# Editing a nanobody against an Archaeoglobales acylphosphatase

A helical aspartate, held by three consecutive residues of the nanobody's CDR2, marked the binding site on this acylphosphatase from Archaeoglobales. All structures and binding outcomes described here were computed by prediction, and none was measured.

Target sequence: MRVEVYVEGVVQGVGFRYFTQRIAKEIGIKGFVKNLADGRVYIVADGDEEQLDKFLSYIKKGSRSSIVRRVEVREIEESEKFENFNIRF

Starting nanobody: QVQLVESGGGLVQAGGTLKLSCAASGSVNSRFLMAWYRQAPGKQRELVASIYLMTFINYADSVKGRFTISKDNAENTLYLRMNSLKPEDTAVYYCKAERVTSRGDLVYWGQGTQVTVSS

Predicted structure:
């Protein structure tokens, strides 16, 4: 199962992408995280439903230095295969 | 096919509690975003609360701390427990089930249940 996630709040310049990568690796989520020009963070996350539920729960809580105001999630087709969870620029 | 039937609406005094139910008669699973919407007379339909997968929950700011969304996957039922009700909560409450994908959306609505909060 693969989802795309848009994260709104105080989420850039506060270590949120590194937090996201760490959580993804601990849970076994594959994909990537990047900052968007509009101040949002964009995530592609690949895992089973249980892994994704745990992952999204952590993302909604955010890191200590971040403020997560809104999280939007959409299911997407698997077109690219991921072996890792990377930070993209 | 998915059919959604709401129940539990009614008349209640301000400060009171109601519990709404939405029974799904089709194959609704954790991949569906389940939600409660409400529409007051003369206003647009607005999101109240949503739940995705098992525990990914969102609330409208106006209901945070007063309302609780939950679901029972075994009973295929969505709930909304409404505490500390205010006259401003008066509306028709709708259950929504949707599966949003890059290929397209499946969207189902219930018929609604009236909630009236008297002062």
């Amino acid at each position: 199962m693969r989802v795309e996630v848009y994260v709104e709040g105080v989420v850039q310049g506060v270590g949120f992408r590194y937090f996201t990568q760490r959580i993804a690796k601990e849970i076994g989520i594959k994909g990537f995280v990047k900052n968007l020009a509009d101040g949002r963070v964009y995530i592609v996350a690949d895992g089973d439903e249980e892994q994704l539920d745990k992952f999204l729960s952590y993302i909604k809580k955010g890191s200590r230095s971040s403020i997560v105001r809104r999280v939007e999630v959409r299911e997407i087709e698997e077109s690219e295969k991921f072996e890792n969870f990377n930070i993209r620029f | 096919q998915v059919q959604l039937v709401e129940s539990g609406g009614g008349l209640v005094q301000a400060g009171g509690t109601l519990k709404l139910s939405c029974a799904a008669s089709g194959s609704v699973n954790s991949r569906f975003l389940m939600a409660w919407y409400r529409q007051a007379p003369g206003k647009q339909r607005e999101l109240v609360a949503s739940i995705y997968l098992m525990t990914f929950i969102n609330y409208a700011d106006s209901v945070k701390g007063r309302f609780t969304i939950s679901k029972d996957n075994a009973e295929n039922t969505l709930y909304l427990r409404m505490n500390s009700l205010k006259p401003e909560d008066t509306a028709v409450y709708y259950c929504k089930a949707e599966r949003v994908t890059s290929r397209g959306d499946l969207v189902y609505w219930g018929q609604g249940t009236q909630v009236t909060v008297s002062s």

Numbering runs sequentially along each chain, without an antibody scheme. CDR2 lay against that aspartate, target D53, and its neighbors, CDR1 reached target M1, E49 and E75, and CDR3 followed the target from R74 to E77. Each variant was made from the parent sequence, meaning the best nanobody so far.

## V100H+R103N

In CDR3, V100 rested on target R74 and paired backbones with E75, while R103 formed a salt bridge with target E77. Replacing both was predicted to be harmless, and the parent sequence stood. H100 kept the valine's contacts and N103 hydrogen-bonded to E77, suggesting that the salt bridge was dispensable.

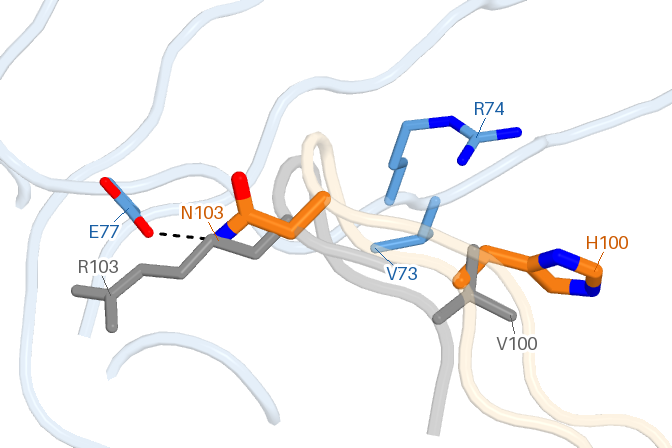
V100H+R103N beside target V73, R74 and E77, with old side chains in gray, new ones in orange and target residues in blue. Throughout, dashed lines are the polar contacts of just the one model drawn; the description keeps to bonds found in a majority of the models.

## S102D+R103F

S102 paired backbones with target E75 and touched I76, next to the bridge from R103 to target E77. This variant was computed to be unfavorable. D102 gained a salt bridge with target R74 and F103 lay against E77, but binder positions 100 and 102 both lost their backbone bonds to E75, which probably outweighed the gain.

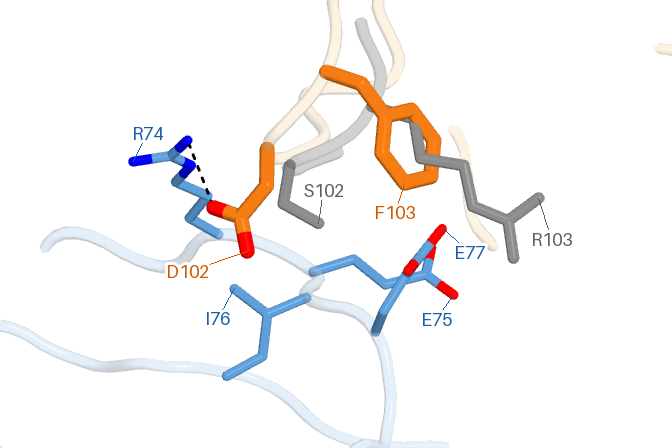
S102D+R103F with target R74, E75, I76 and E77.

## R103Y

Tyrosine replaced the arginine paired with target E77. The predicted effect was neutral, and the edit was not kept. Y103 still leaned on E77, again implying that a charge was optional here.

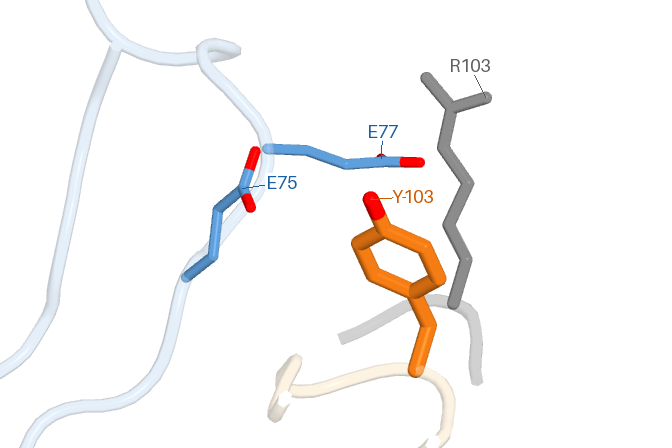
R103Y near target E75 and E77.

## V100R

The valine lying against target R74 and backbone-bonded to E75 became arginine. This edit was predicted to be helpful and entered the parent sequence. R100 kept the same contacts, while binder N58 lost its hydrogen bond to target K60. The contacts did not explain the gain, although extra positive charge may have suited this acidic surface.

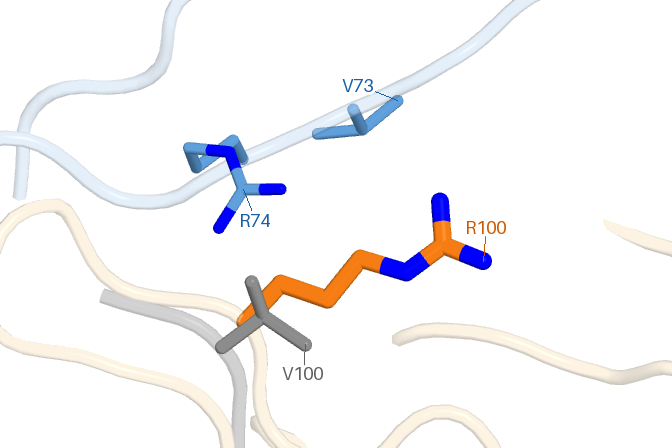
V100R beside target V73 and R74.

## M54F

In CDR2, M54 touched target E50 and D53, with a backbone hydrogen bond to the latter. Phenylalanine was computed to be strongly favorable and was carried forward. F54 kept those contacts and also reached target E49, while binder L53 settled against target M1 and binder N58 against target K60. The broad, rigid ring probably covered the helix better than a flexible methionine.

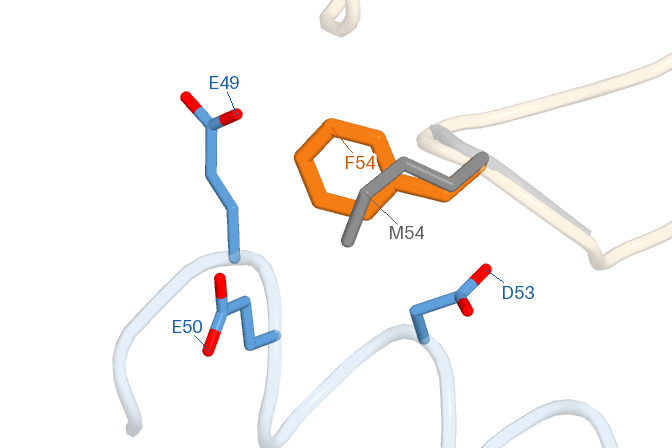
M54F with target E49, E50 and D53.

## N58Q+V107A

N58 in CDR2 touched target K60, whereas V107 in CDR3 had no lasting target contact. Together the edits were predicted to be helpful, and both joined the parent sequence. Q58 additionally reached target V71 and hydrogen-bonded to its backbone, A107 stayed off the interface, and binder K64 came near the like-charged K60. Glutamine's longer reach was a plausible cause, but neither edit was tested alone.

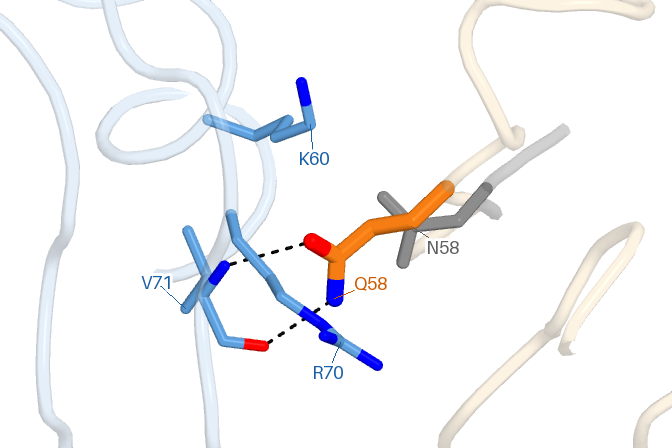
N58Q near target K60, R70 and V71.

## R31Y

R31 in CDR1 lay against target M1 and formed salt bridges with both E49 and E75. Tyrosine there was predicted to be very harmful. Y31 touched M1 and E49 but made neither bridge, so the two carboxylates probably needed a positive partner between them.

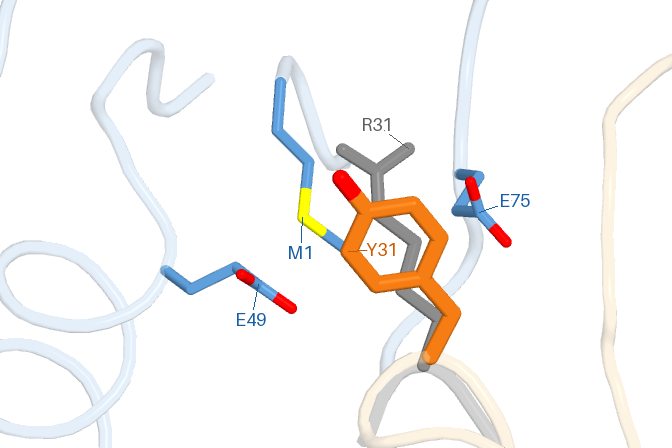
R31Y among target M1, E49 and E75.

## S102N

Asparagine replaced the serine that paired with the backbone of target E75 and touched I76. The edit was computed to be neutral and was left out. N102 preserved both contacts and added a hydrogen bond to the backbone of target E77, which apparently contributed little.

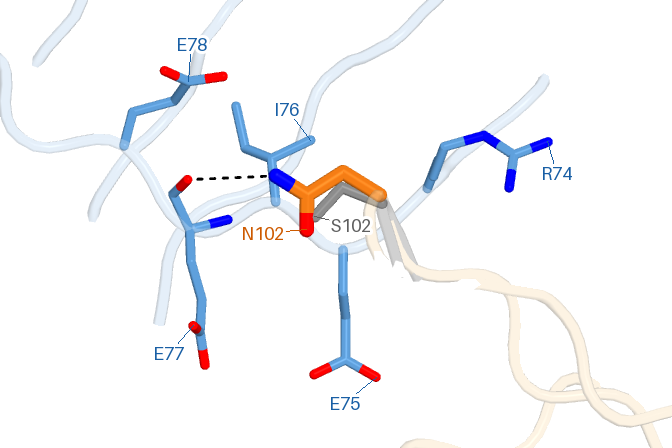
S102N alongside target residues R74 through E78.

## F54M+R99K

F54 covered target E49, E50 and D53, and R99 in CDR3 formed a salt bridge with target E75. The prediction for this pair was unfavorable. M54 no longer reached E49, K99 only grazed E75, and binder L53 lost target M1. Either edit could have been responsible on this evidence.

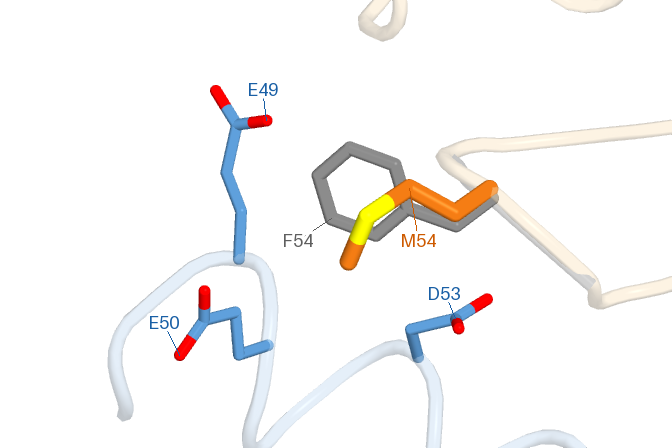
F54M beside target E49, E50 and D53.

## F54L

Leucine took the place of the ring spanning target E49, E50 and D53, an exchange predicted to be harmful. L54 held only D53. Hydrophobicity alone therefore seemed insufficient without the ring's breadth.

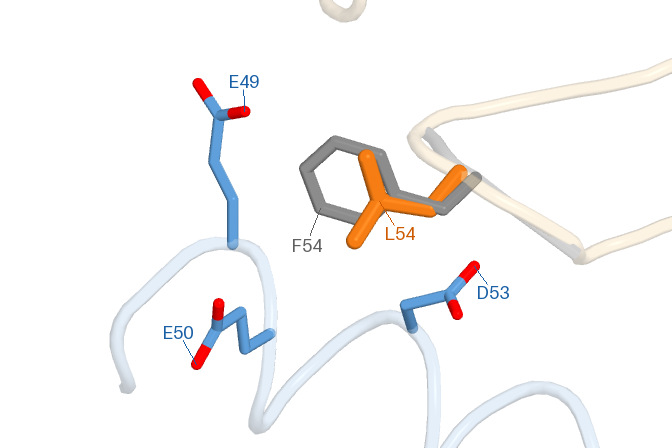
F54L with target E49, E50 and D53.

## L53V

Binder L53 sat among target M1, E49, L52 and D53. Shortening it to valine was computed to be unfavorable. V53 retained the two acidic neighbors but lost M1 and L52, probably because it could not reach the hydrophobic part of this pocket.

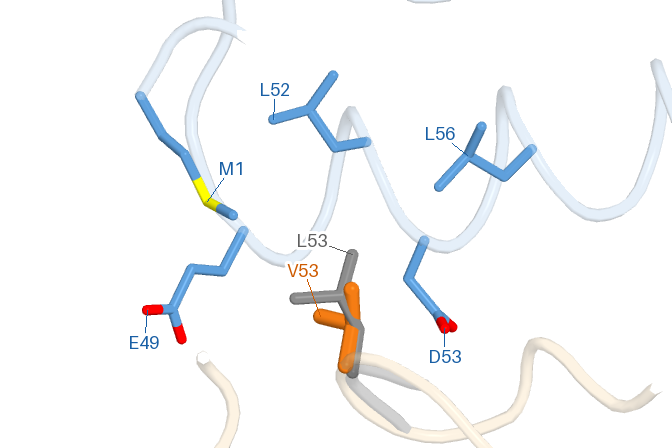
L53V among target M1, E49, L52, D53 and L56.

## L53H+S102Y

This variant changed the same leucine, nestled against target M1 and L52, along with the serine bonded to target E75. It was predicted to be severely harmful. No reliable binding arrangement emerged, so there were no new contacts to interpret. A polar histidine in a partly hydrophobic pocket was one possible cause.

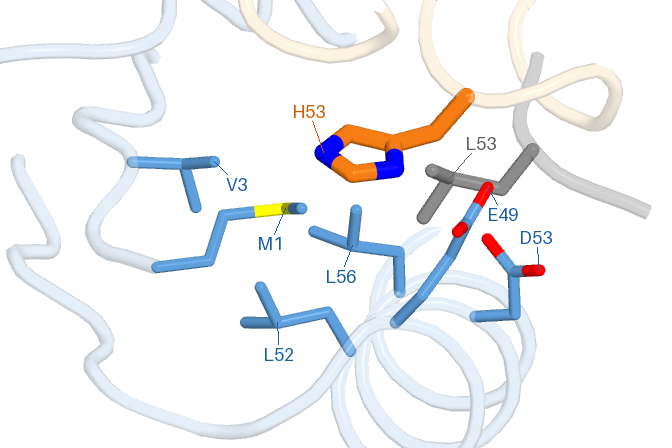
L53H with target M1, V3, E49, L52, D53 and L56.

## F56H

F56 in CDR2 pressed against target L56, K60 and V71, and its backbone bonded to D53. Histidine was computed to be strongly unfavorable. H56 lost only the K60 contact, but its smaller, more polar ring was probably a poor match for the nonpolar patch formed by leucine, valine and the lysine's carbon chain.

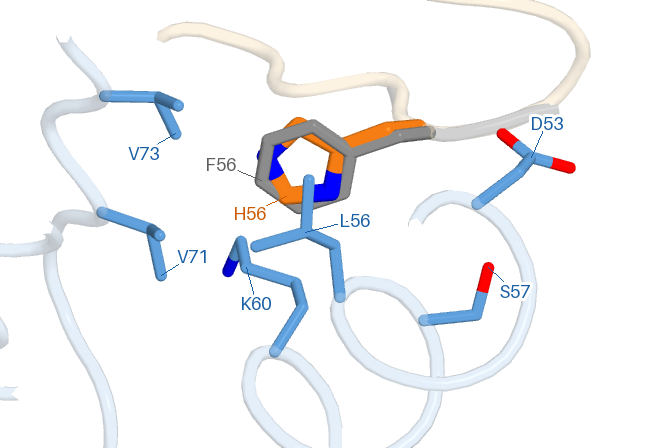
F56H near target D53, L56, K60 and V71.

## F54M

The phenylalanine over target E49, E50 and D53 reverted to methionine, this time alone. The reversion was predicted to be harmful. M54 kept just its backbone bond to D53, and binder L53 again lost target M1. Losing the ring could thus have accounted for the F54M+R99K result.

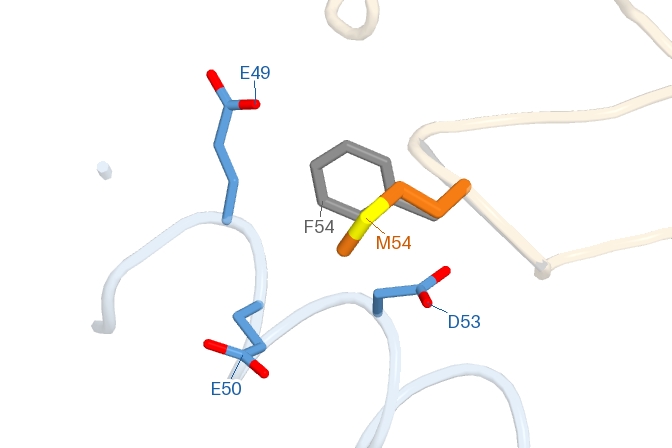
F54M against target E49, E50 and D53.

## Y52G

Y52 in CDR2 rested on target L56 and V73. Removing its side chain was computed to be highly unfavorable, and the nanobody could no longer be placed with confidence. Glycine probably left those hydrophobic residues uncovered and may also have loosened the loop.

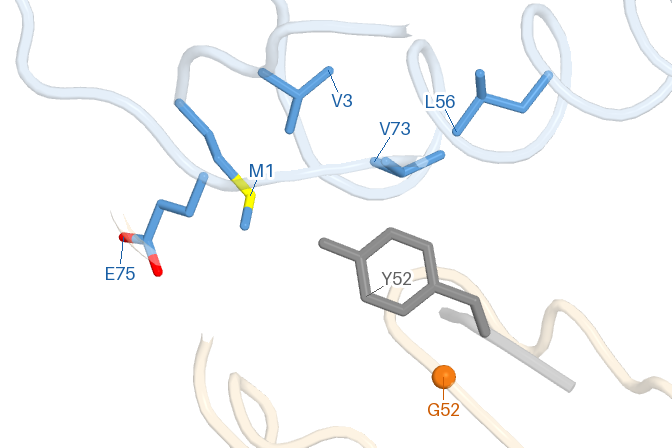
Y52G with target M1, V3, L56, V73 and E75.

## R31N+T101R

R31 bridged target E49 and E75, while T101 in CDR3 touched E75 and bonded through its backbone to target R74. The combination was predicted to be very harmful. R101 preserved the threonine's contacts, but N31 scarcely reached target M1, E49 or E75, and binder L53 lost M1. As with R31Y, the missing bridges were the likelier cause, though these two edits were not separated.

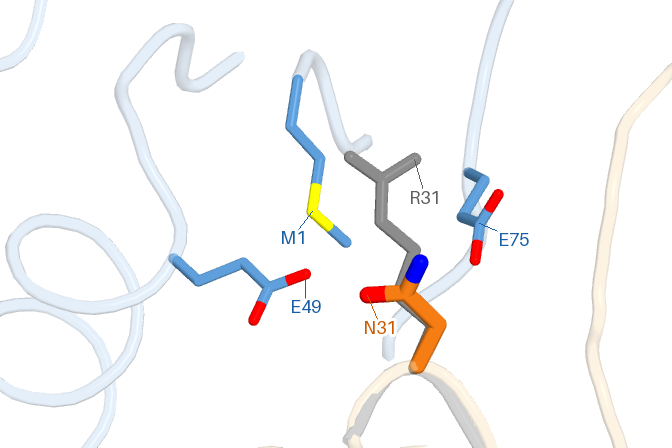
R31N near target M1, E49 and E75.

## R99H+S102H

Histidines replaced R99, which formed a salt bridge with target E75, and S102, which contacted target E75 and I76. The pair was predicted to be harmless but was not adopted. H99 hydrogen-bonded to E75, and H102 kept the backbone pairing while losing I76. Neither that bridge nor the I76 contact appeared essential.

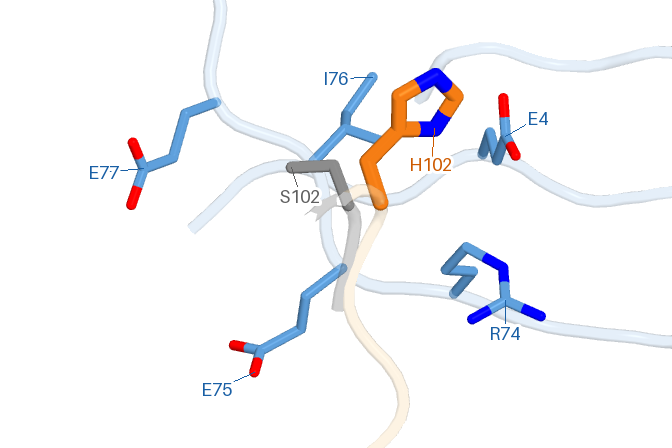
S102H with target E4 and R74 through E77.

## S102Y

The serine beside target E75 and I76 became tyrosine, with no accompanying edit. The computed effect was neutral, leaving the parent sequence unchanged. Y102 kept both contacts and also touched target E77, whose salt bridge with binder R103 disappeared. This pointed to L53H as the damaging part of L53H+S102Y.

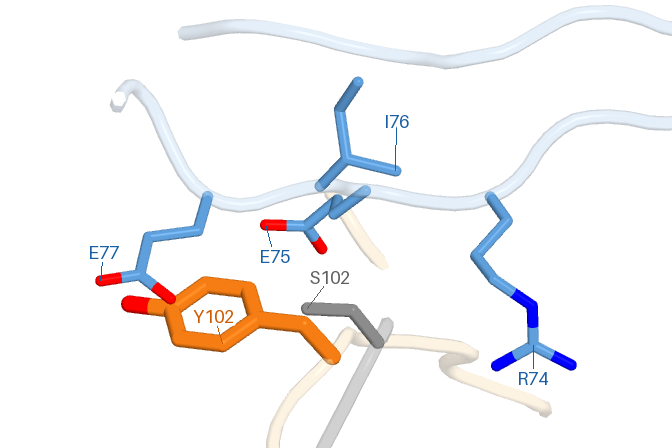
S102Y beside target R74, E75, I76 and E77.

## M54F+N58Q+V100R+V107A

The best design carried these four edits and was predicted to be far more favorable than the starting nanobody. Its confidently modelled interface also included salt bridges from binder R100 to target E72 and from binder D105 to target R74.

Final nanobody: QVQLVESGGGLVQAGGTLKLSCAASGSVNSRFLMAWYRQAPGKQRELVASIYLFTFIQYADSVKGRFTISKDNAENTLYLRMNSLKPEDTAVYYCKAERRTSRGDLAYWGQGTQVTVSS

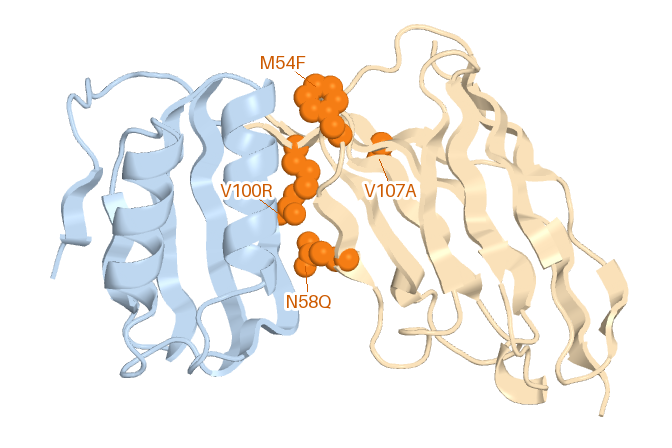
The whole final complex, with the target in pale blue, the binder in pale orange and side chains that differ from the start as orange spheres.

Against this target, the predictions favored a bulky, largely hydrophobic CDR2: tyrosine at 52 over target L56 and V73, leucine at 53 reaching target M1 and L52, phenylalanine at 54 across the acidic helix, and phenylalanine at 56 against target L56, K60 and V71. They also favored arginine at binder position 31, between target E49 and E75, arginine at 100, and glutamine at 58 in combination with alanine at 107.

In CDR3, backbone pairing with target E75 seemed to matter more than the side chains at 99, 102 and 103, which tolerated several replacements. The predictions argued against disturbing that pairing, removing the charge at binder position 31, or putting smaller or more polar residues at binder positions 52, 53, 54 and 56.